# Mutating a nanobody against a Pseudomonas bacterial Ig domain-containing protein

The target was a bacterial Ig domain-containing protein from Pseudomonas: MTKENEPTQALPPQIQAPAANTTVPSPVTISGLVPLEGATVTVEDSTGKLGVAVAIGHNWSLTVVMTPGAHHISAYVSFPVVSGSTERKFVVK

The starting nanobody, numbered sequentially along its chain, was: QVQLQESGGGLVQPGGSLRLSCAASGDFSSIKLMGWYRQAPGHQRELVAVKYNDGRAGYTESVKGRFTISRDNARKMVYLQMNSLKPEDTAVYYCNAENYDFWWGDIDTEDYWGQGTQVTVSS

Structure prediction before any mutation:
């Protein structure tokens, strides 16, 4: 396991909220960190794109109206270079 | 530790060109990406261009086709070639270097910044 030059894919964003497997009200604030200041994060689920957030510093945040029930989202840096994704599961009440 | 020093800013007419340079010193071996940001008065600092050590580059939409970032690892330099400059490009330009490790899956960055170089595009 090496830390430099691996892998070629840009580092994915972290998701900090909602915490995994918790129940939250709608609208849902989805937030976390990016390695590049000012990068753009795209958040998706099985229905498609939920929204796009431009980070302020390393912090990104997106507020989305979501239907009650279980949700499985993915987030990735979409700009300036596409990253791999990070996933999160939670419940909306 | 990494130290960064920008140069190459100045006053230029619309349509003109400038080449910004950023010299790095110190322990450069761990740096995974370098980039350029800019900040105009009354605005948030914005990402302009980034260059990964694997050769990929990214640009904010407003500079695509006009700006080119390049990196010379042997000389520990990063450059921003700015062509077809517009008044909207007027800002202080900052060189940035970041160290992170993809294998850990966490965002654990050391951010290094230069002091900035002024670019003014004005008739």
């Amino acid at each position: 396991m090496t830390k430099e030059n691996e892998p070629t894919q840009a580092l994915p964003p972290q998701i900090q909220a909602p915490a995994a497997n918790t129940t939250v009200p709608s609208p849902v604030t989805i937030s976390g960190l990016v390695p590049l200041e000012g990068a753009t994060v795209t958040v998706e689920d099985s229905t498609g794109k939920l929204g796009v957030a431009v980070a302020i510093g390393h912090n990104w945040s997106l507020t989305v109206v979501m239907t009650p029930g279980a949700h499985h989202i993915s987030a990735y840096v979409s700009f300036p270079v596409v990253s791999g994704s990070t996933e999160r599961k939670f419940v909306v009440k | 530790q990494v130290q960064l020093q920008e140069s190459g800013g100045g006053l230029v007419q619309p349509g003109g060109s400038l080449r910004l340079s950023c010299a790095a010193s110190g322990d450069f071996s761990s740096i995974k990406l370098m980039g350029w940001y800019r900040q105009a008065p009354g605005h948030q600092r914005e990402l302009v261009a980034v260059k990964y050590n694997d050769g990929r580059a990214g640009y904010t939409e407003s500079v695509k086709g006009r700006f080119t970032i390049s990196r010379d690892n042997a000389r520990k330099m990063v450059y921003l070639q700015m062509n077809s400059l517009k008044p909207e490009d007027t800002a202080v330009y900052y060189c940035n270097a970041e160290n992170y490790d993809f294998w850990w899956g966490d965002i654990d960055t050391e951010d290094y910044w230069g002091q900035g170089t002024q670019v003014t595009v004005s008739s």

All structures and binding outcomes described here were computed, not measured.

## Step 1: I107M

The first mutation replaced I107, in the binder's CDR3 loop, with methionine. The starting design had no reliable pose, so the isoleucine had no known partners.

In simulations of the complex, the variant was predicted to bind about as favorably as the start. Trading one greasy side chain for another still left the pose uncertain, and the mutation was not kept.

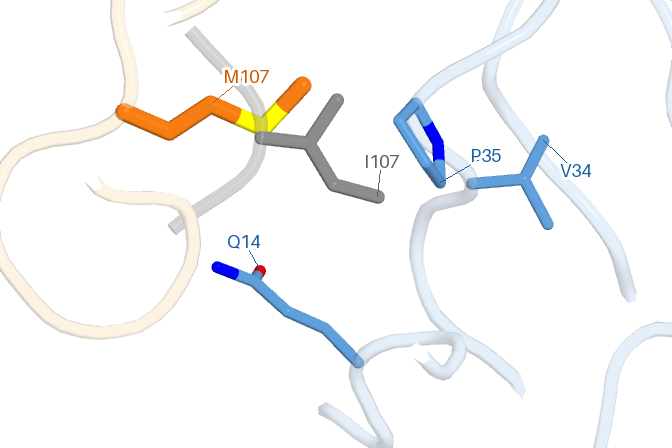
I107M near target Q14, V34 and P35, with the old side chain in gray, the new one in orange and target residues in blue. Here and below, any dashes link polar atoms that lie close in one sampled model; a bond that most other predictions lack is treated as absent in the text.

## Step 2: T109F

Two residues along CDR3, the small, polar T109 became phenylalanine. It too had no contacts that could be trusted.

T109F was predicted to favor binding and was carried forward. A credible pose emerged, with the ring resting against target V34, P35 and H58. A broad nonpolar side chain probably gave the loop an anchor that threonine could not provide.

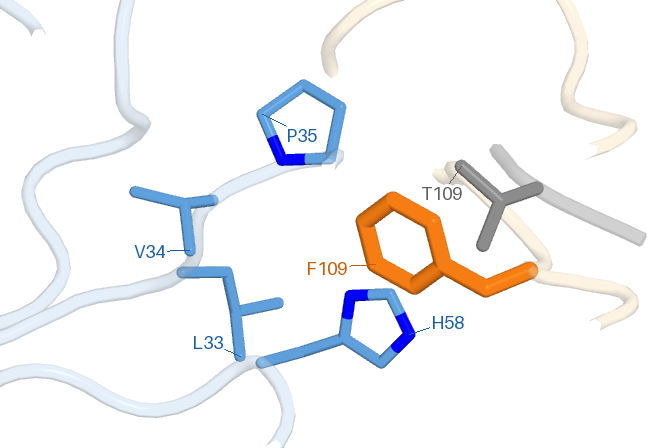
T109F beside target L33, V34, P35 and H58.

## Step 3: A57Y

In CDR2, the binder's A57, which only grazed target V81, became tyrosine.

Relative to the best design so far, predicted binding deteriorated. The pose became uncertain again, perhaps because there was no room for a large ring here. Alanine stayed.

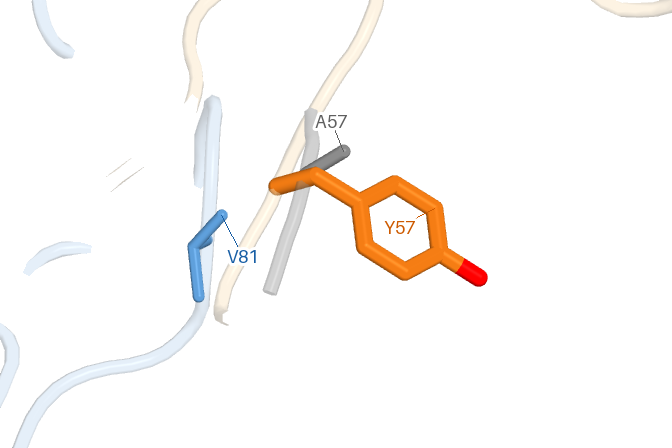
A57Y near target V81, with the variant laid onto the earlier pose.

## Step 4: Y59R and W104Q

This step replaced two aromatic binder residues with polar ones. Y59 in CDR2 had brushed target F79 and P80, while W104 in CDR3 had packed against target L11.

The computed effect on binding was a reduction, and neither mutation was kept. No dependable pose remained. Lost nonpolar contact is a plausible cause, though the two mutations could not be separated.

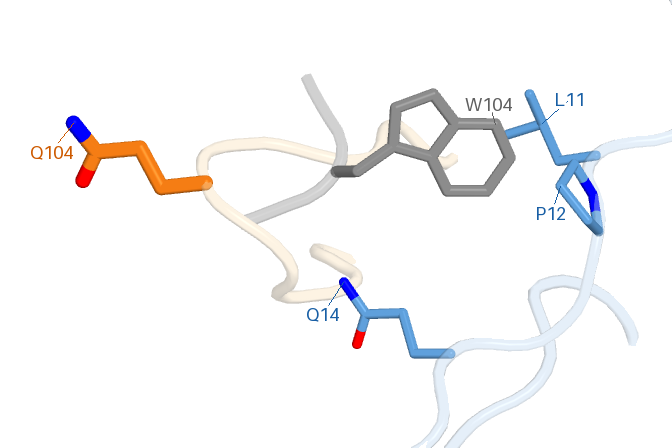
W104Q near target L11, P12 and Q14, with the variant laid onto the earlier pose.

## Step 5: Y52L and I107Y

The binder's Y52, a CDR2 residue lying against target A10 and V81, became leucine. I107, which made only glancing contact with target Q14, became tyrosine.

In silico, predicted affinity improved over the best design so far, and both mutations were kept. L52 settled against target L11. Y107 hydrogen-bonded to the backbone of target P12 and packed against P12, Q14 and P35. Elsewhere, binder F102 reached target E6, and binder D106 hydrogen-bonded to target Q14. Tyrosine's pairing of a flat ring with a hydroxyl seems well suited to this partly polar patch, although L52 may share the credit.

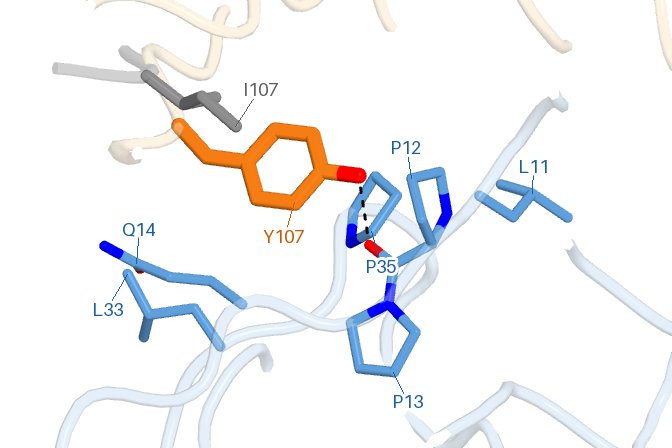
I107Y among target L11, P12, P13, Q14, L33 and P35.

## Step 6: Y100R, D106S and F109Y

Three CDR3 residues changed together. Y100 had packed against target L11 and P35, D106 had hydrogen-bonded to target Q14, and F109 had covered target L33, V34, P35 and H58.

The variant was predicted to bind far less favorably than the best design so far and was discarded. It had no reliable pose. Adding a charge and a hydroxyl at nonpolar contacts while disturbing a hydrogen bond may have been too much at once, but no single mutation could be blamed.

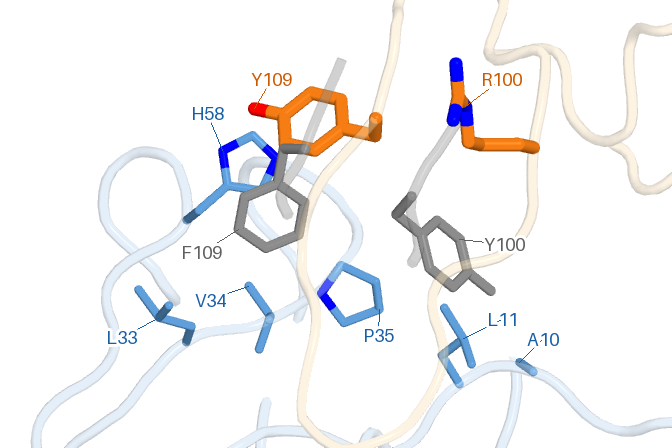
F109Y and Y100R with target A10, L11, L33, V34, P35 and H58.

## Step 7: G105L

The binder's G105, a CDR3 glycine in light contact with target Q14, became leucine.

The mutation was predicted to disfavor binding and was dropped. Leucine found no lasting partner. Binder L52 gained contact with target V81, but binder F102 left target E6 and binder D106 lost its hydrogen bond to Q14. Glycine allows backbone shapes that other residues resist, and the loop may have needed that freedom.

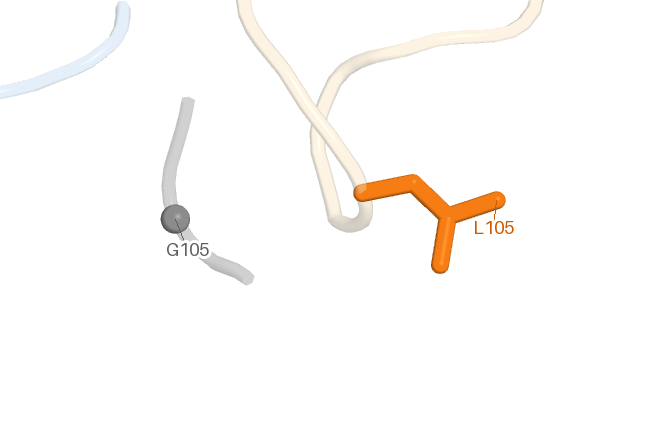
G105L, with no target residue close enough to be drawn.

## Step 8: R56K and Y59L

Both mutations were in CDR2. R56 had hydrogen-bonded to the backbone of target V82, and Y59 had skimmed target F79 and P80.

Computed binding deteriorated relative to the best design so far, so the pair was set aside. K56 merely grazed target Q9, and L59 only brushed F79. This happened even though binder R45 gained a salt bridge with target E37 and binder D54 met target Q9. Lysine keeps arginine's charge but lacks its broad hydrogen-bonding tip, so the lost bond to V82 may have mattered.

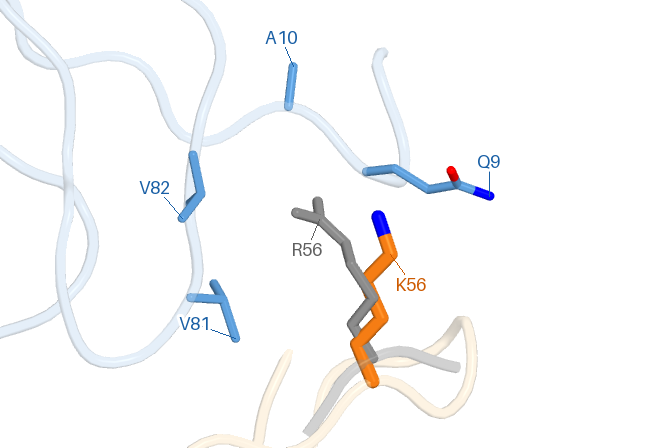
R56K near target Q9, A10, V81 and V82.

## Step 9: F102L and W104G

Two large CDR3 side chains were trimmed. F102 had packed against target E6, while W104 by now only brushed target T2.

The predicted effect on binding was neutral, and the best design so far was unchanged. Neither new residue held a steady contact, while binder T60 picked up target F79 and binder Y107 picked up target L33. Either the rings contributed little in this pose or the new contacts made up for them.

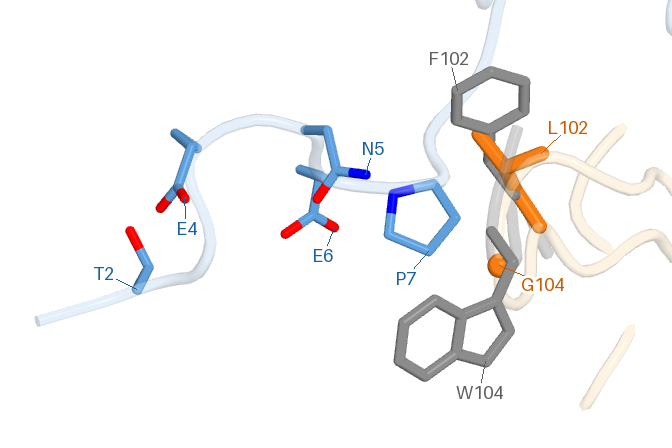
F102L and W104G near target T2, E4, N5, E6 and P7.

## Step 10: E98V and D108R

This step replaced two acidic CDR3 residues. E98 had sat at the fringe of target P35, L36 and H58, and D108 had no steady partner.

Modelled affinity rose above that of the best design so far, and both mutations were carried forward. V98 only grazed P35 and R108 made no lasting contact, so their own contacts explain little. Elsewhere, binder L33 packed against target P35, binder L52 met target V81, and binder R45 formed a salt bridge with target E37, while binder F102 left E6. Shedding negative charge may have eased the approach to the acidic E37.

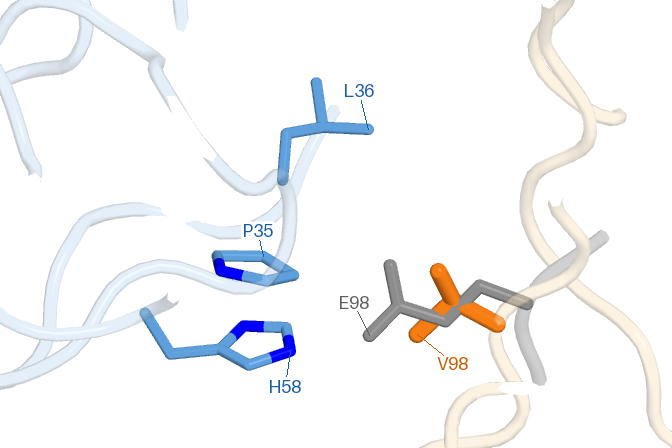
E98V near target P35, L36 and H58.

## Step 11: Y107V and F109T

Two CDR3 rings gave way to small branched side chains. Y107 had hydrogen-bonded to target Q14 and the P12 backbone, and packed against P12, Q14 and P35. F109 had spanned target L33, V34, P35 and H58.

In simulations, this variant was predicted to bind less favorably than the best design so far, and it was not kept. V107 touched only Q14, and T109 only H58. Binder L33 also lost target P35, and binder D106 lost its hydrogen bond to Q14. The shorter side chains apparently could not cover the surface around P35.

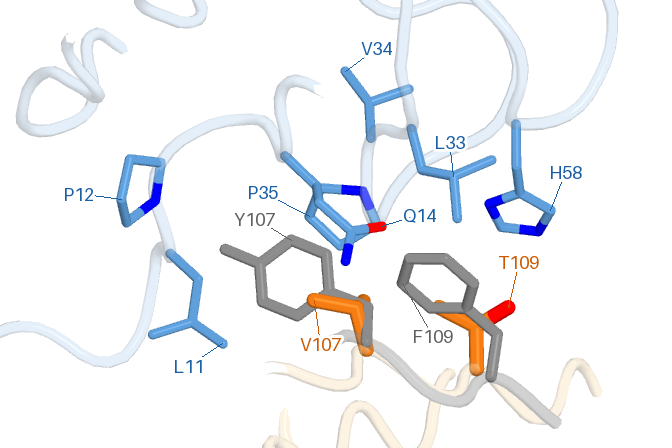
Y107V and F109T with target L11, P12, Q14, L33, V34, P35 and H58.

## Step 12: D54W, R56I and Y107T

In CDR2, D54 had grazed target A10, and R56 had bonded to the target's V82 backbone. They became tryptophan and isoleucine, while Y107, with its hydrogen bonds to target P12 and Q14, became threonine.

Together these mutations were predicted to disfavor binding, and they were dropped. The pose shifted, with W54 against target K3 and E6, I56 against V81, and T107 just reaching target Q14 and L33. Binder D106 again lost its bond to Q14. The new packing probably did not repay the lost hydrogen bonds.

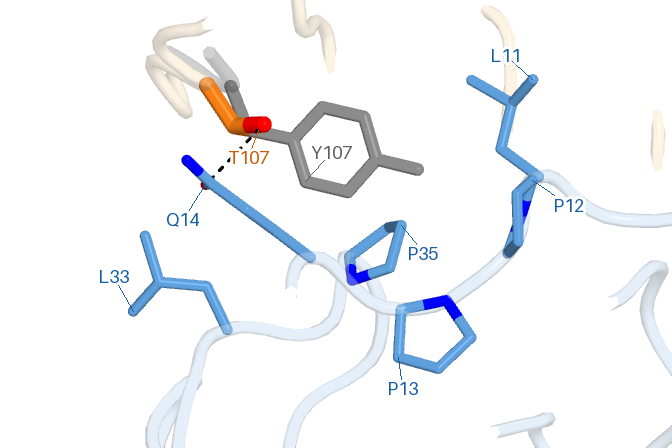
Y107T among target L11, P12, P13, Q14, L33 and P35.

## Step 13: K32F, L33I and N53D

The binder's K32 in CDR1 and N53 in CDR2, neither in steady contact with the target, became phenylalanine and aspartate. Its L33, a CDR1 residue packed against target P35 and L36, became isoleucine.

Relative to the best design so far, predicted binding improved, and all three were kept. F32 and D53 made no lasting contacts, I33 retained only L36, and binder G105 lost a backbone hydrogen bond to target Q14. The contacts do not explain this gain.

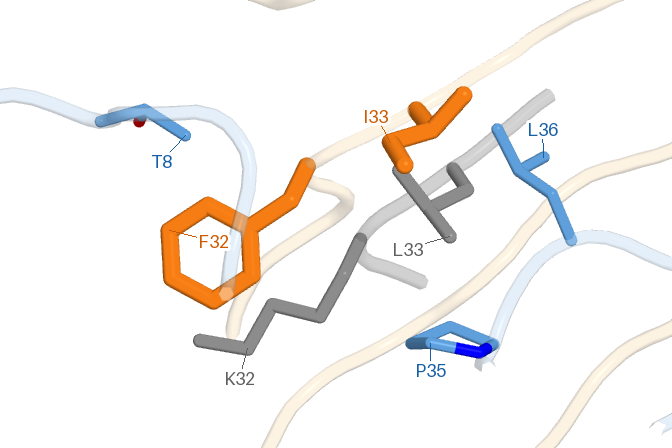
Binder L33I and K32F near target T8, P35 and L36.

## Step 14: F32K and Y107V

The binder's F32, which had no steady partner, reverted to lysine. Y107, hydrogen-bonded to target P12 and Q14 and packed against Q14 and P35, became valine.

The computed effect was a reduction in binding, so both residues stayed as they were. K32 made no steady contact, V107 touched only Q14, and binder W113 lost its packing against target E37. Losing the tyrosine is the more visible explanation, though the reversion may also have contributed.

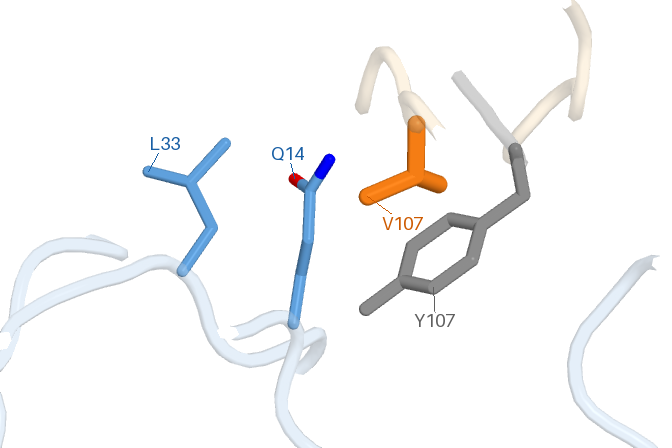
Y107V near target Q14 and L33.

## Step 15: Y59F, Y100K and F109E

The binder's Y59, at the edge of target F79 and P80, lost its hydroxyl. Charged residues replaced Y100, which lay against target L11 and P35, and F109, which covered target L33, V34, P35 and H58.

In silico, predicted affinity declined from the best design so far, and the variant was discarded. F59 kept its light contacts, but K100 and E109 found no steady partners. The pose shifted: binder W103 moved onto target P35, and binder Y107 lost its hydrogen bonds to P12 and Q14. Charges likely suited this largely nonpolar surface poorly.

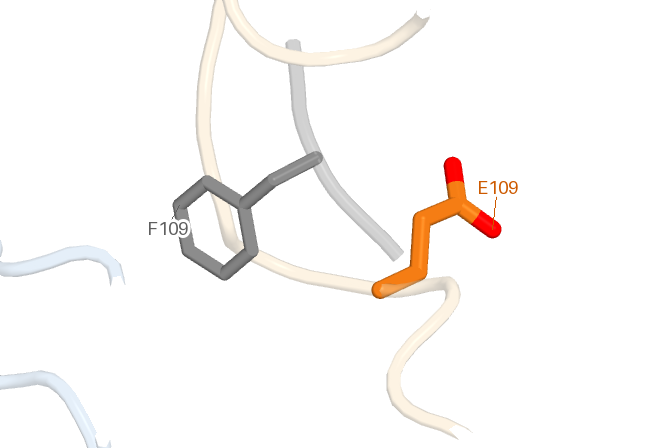
F109E, with no target residue close enough to be drawn.

## Step 16: V98I and D111H

In CDR3, V98 had lightly touched target P35 and L36. D111 had hydrogen-bonded to target H58 while sitting close to the like-charged target E37. They became isoleucine and histidine.

The modelled complex was less favorable than that of the best design so far, and neither mutation was kept. I98 packed against P35 and L36, and H111 against P35 and H58, without the old hydrogen bond. Meanwhile, binder Y107 lost P35 and binder F109 lost H58. The added bulk may have crowded out better contacts, outweighing any relief of charge repulsion.

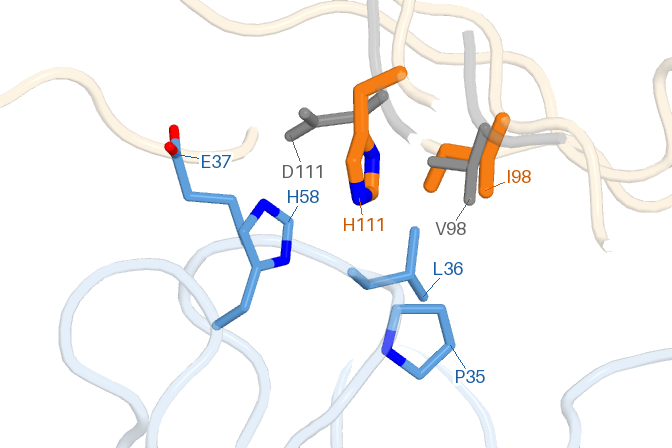
D111H and V98I beside target P35, L36, E37 and H58.

## Step 17: Y100K and F102E

Two CDR3 rings became charged residues. Y100 had rested on target L11 and P35, whereas F102 no longer had a steady partner.

The pair was predicted to disfavor binding and was dropped. Neither K100 nor E102 held on to the target. Since only position 100 had contacts to lose, it was the likelier cause.

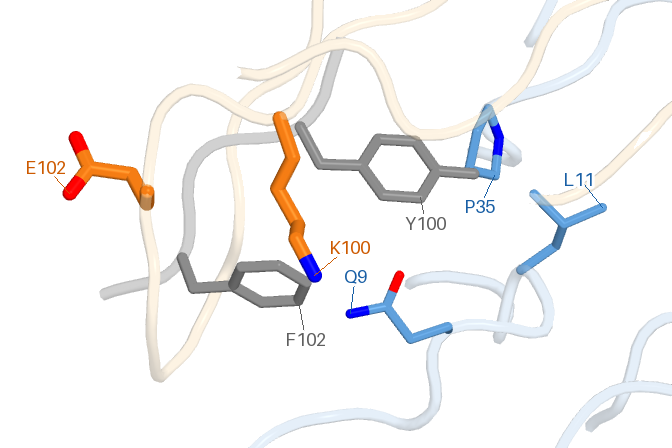
Y100K and F102E near target Q9, L11 and P35.

## Step 18: Y100R

Here the binder's Y100, still packed against target L11 and P35, was changed to arginine on its own.

Relative to the best design so far, computed binding deteriorated, and tyrosine stayed. R100 made no steady contact. Binder F32 moved against L11, but binder Y107 lost its hydrogen bonds to target P12 and Q14 and its packing on P35. This isolated mutation suggests that Y100 both covered nonpolar surface and helped hold Y107 in place.

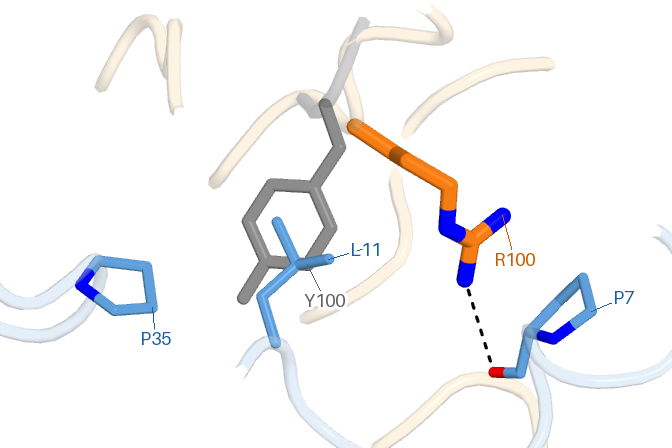
Y100R near target P7, L11 and P35.

## What this target wants from a binder

The best design overall came from step 13, and its sequence was: QVQLQESGGGLVQPGGSLRLSCAASGDFSSIFIMGWYRQAPGHQRELVAVKLDDGRAGYTESVKGRFTISRDNARKMVYLQMNSLKPEDTAVYYCNAVNYDFWWGDYRFEDYWGQGTQVTVSS

It carried K32F, L33I, Y52L, N53D, E98V, I107Y, D108R and T109F. It had a confidently modelled interface and was predicted to bind far better than the start.

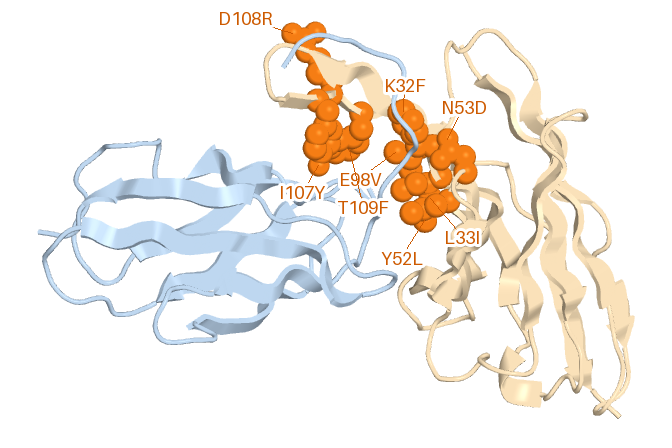
The final complex, with the target in pale blue, the binder in pale orange and side chains that differ from the start as orange spheres.

Above all, the predictions favored aromatic CDR3 side chains gathered around the target's P35. Binder F109 covered target L33, V34, P35 and H58, and binder Y100 bridged target L11 and P35. Binder Y107 combined packing with hydrogen bonds to the P12 backbone and to Q14 on a target strand. Positions 100 and 109 were each supported by a single mutation, whereas the case for tyrosine at 107 rested on combinations.

Around that core, the models placed aliphatic binder residues on nonpolar target loops: I33 and V50 on L36, L47 and V50 on P80, and L52 on A10 and V81. Polar contacts came from binder R56 to the target's V82 backbone and from binder D111 to target H58. The nanobody's framework engaged target E37 through a salt bridge from R45, a backbone hydrogen bond from Y37, and packing by Y37 and W113.

The predictions argued against a positive charge at binder position 100, a large ring at 57 and leucine in place of G105. Less directly, they disfavored small side chains at 107, small or charged ones at 109, replacing R56, and adding bulk at 98 and 111 together. The rings at 102 and 104 looked dispensable once Y107 was in place. Overall, the predictions favored keeping the aromatic cluster at P35 intact, along with the hydrogen bonds that flank it.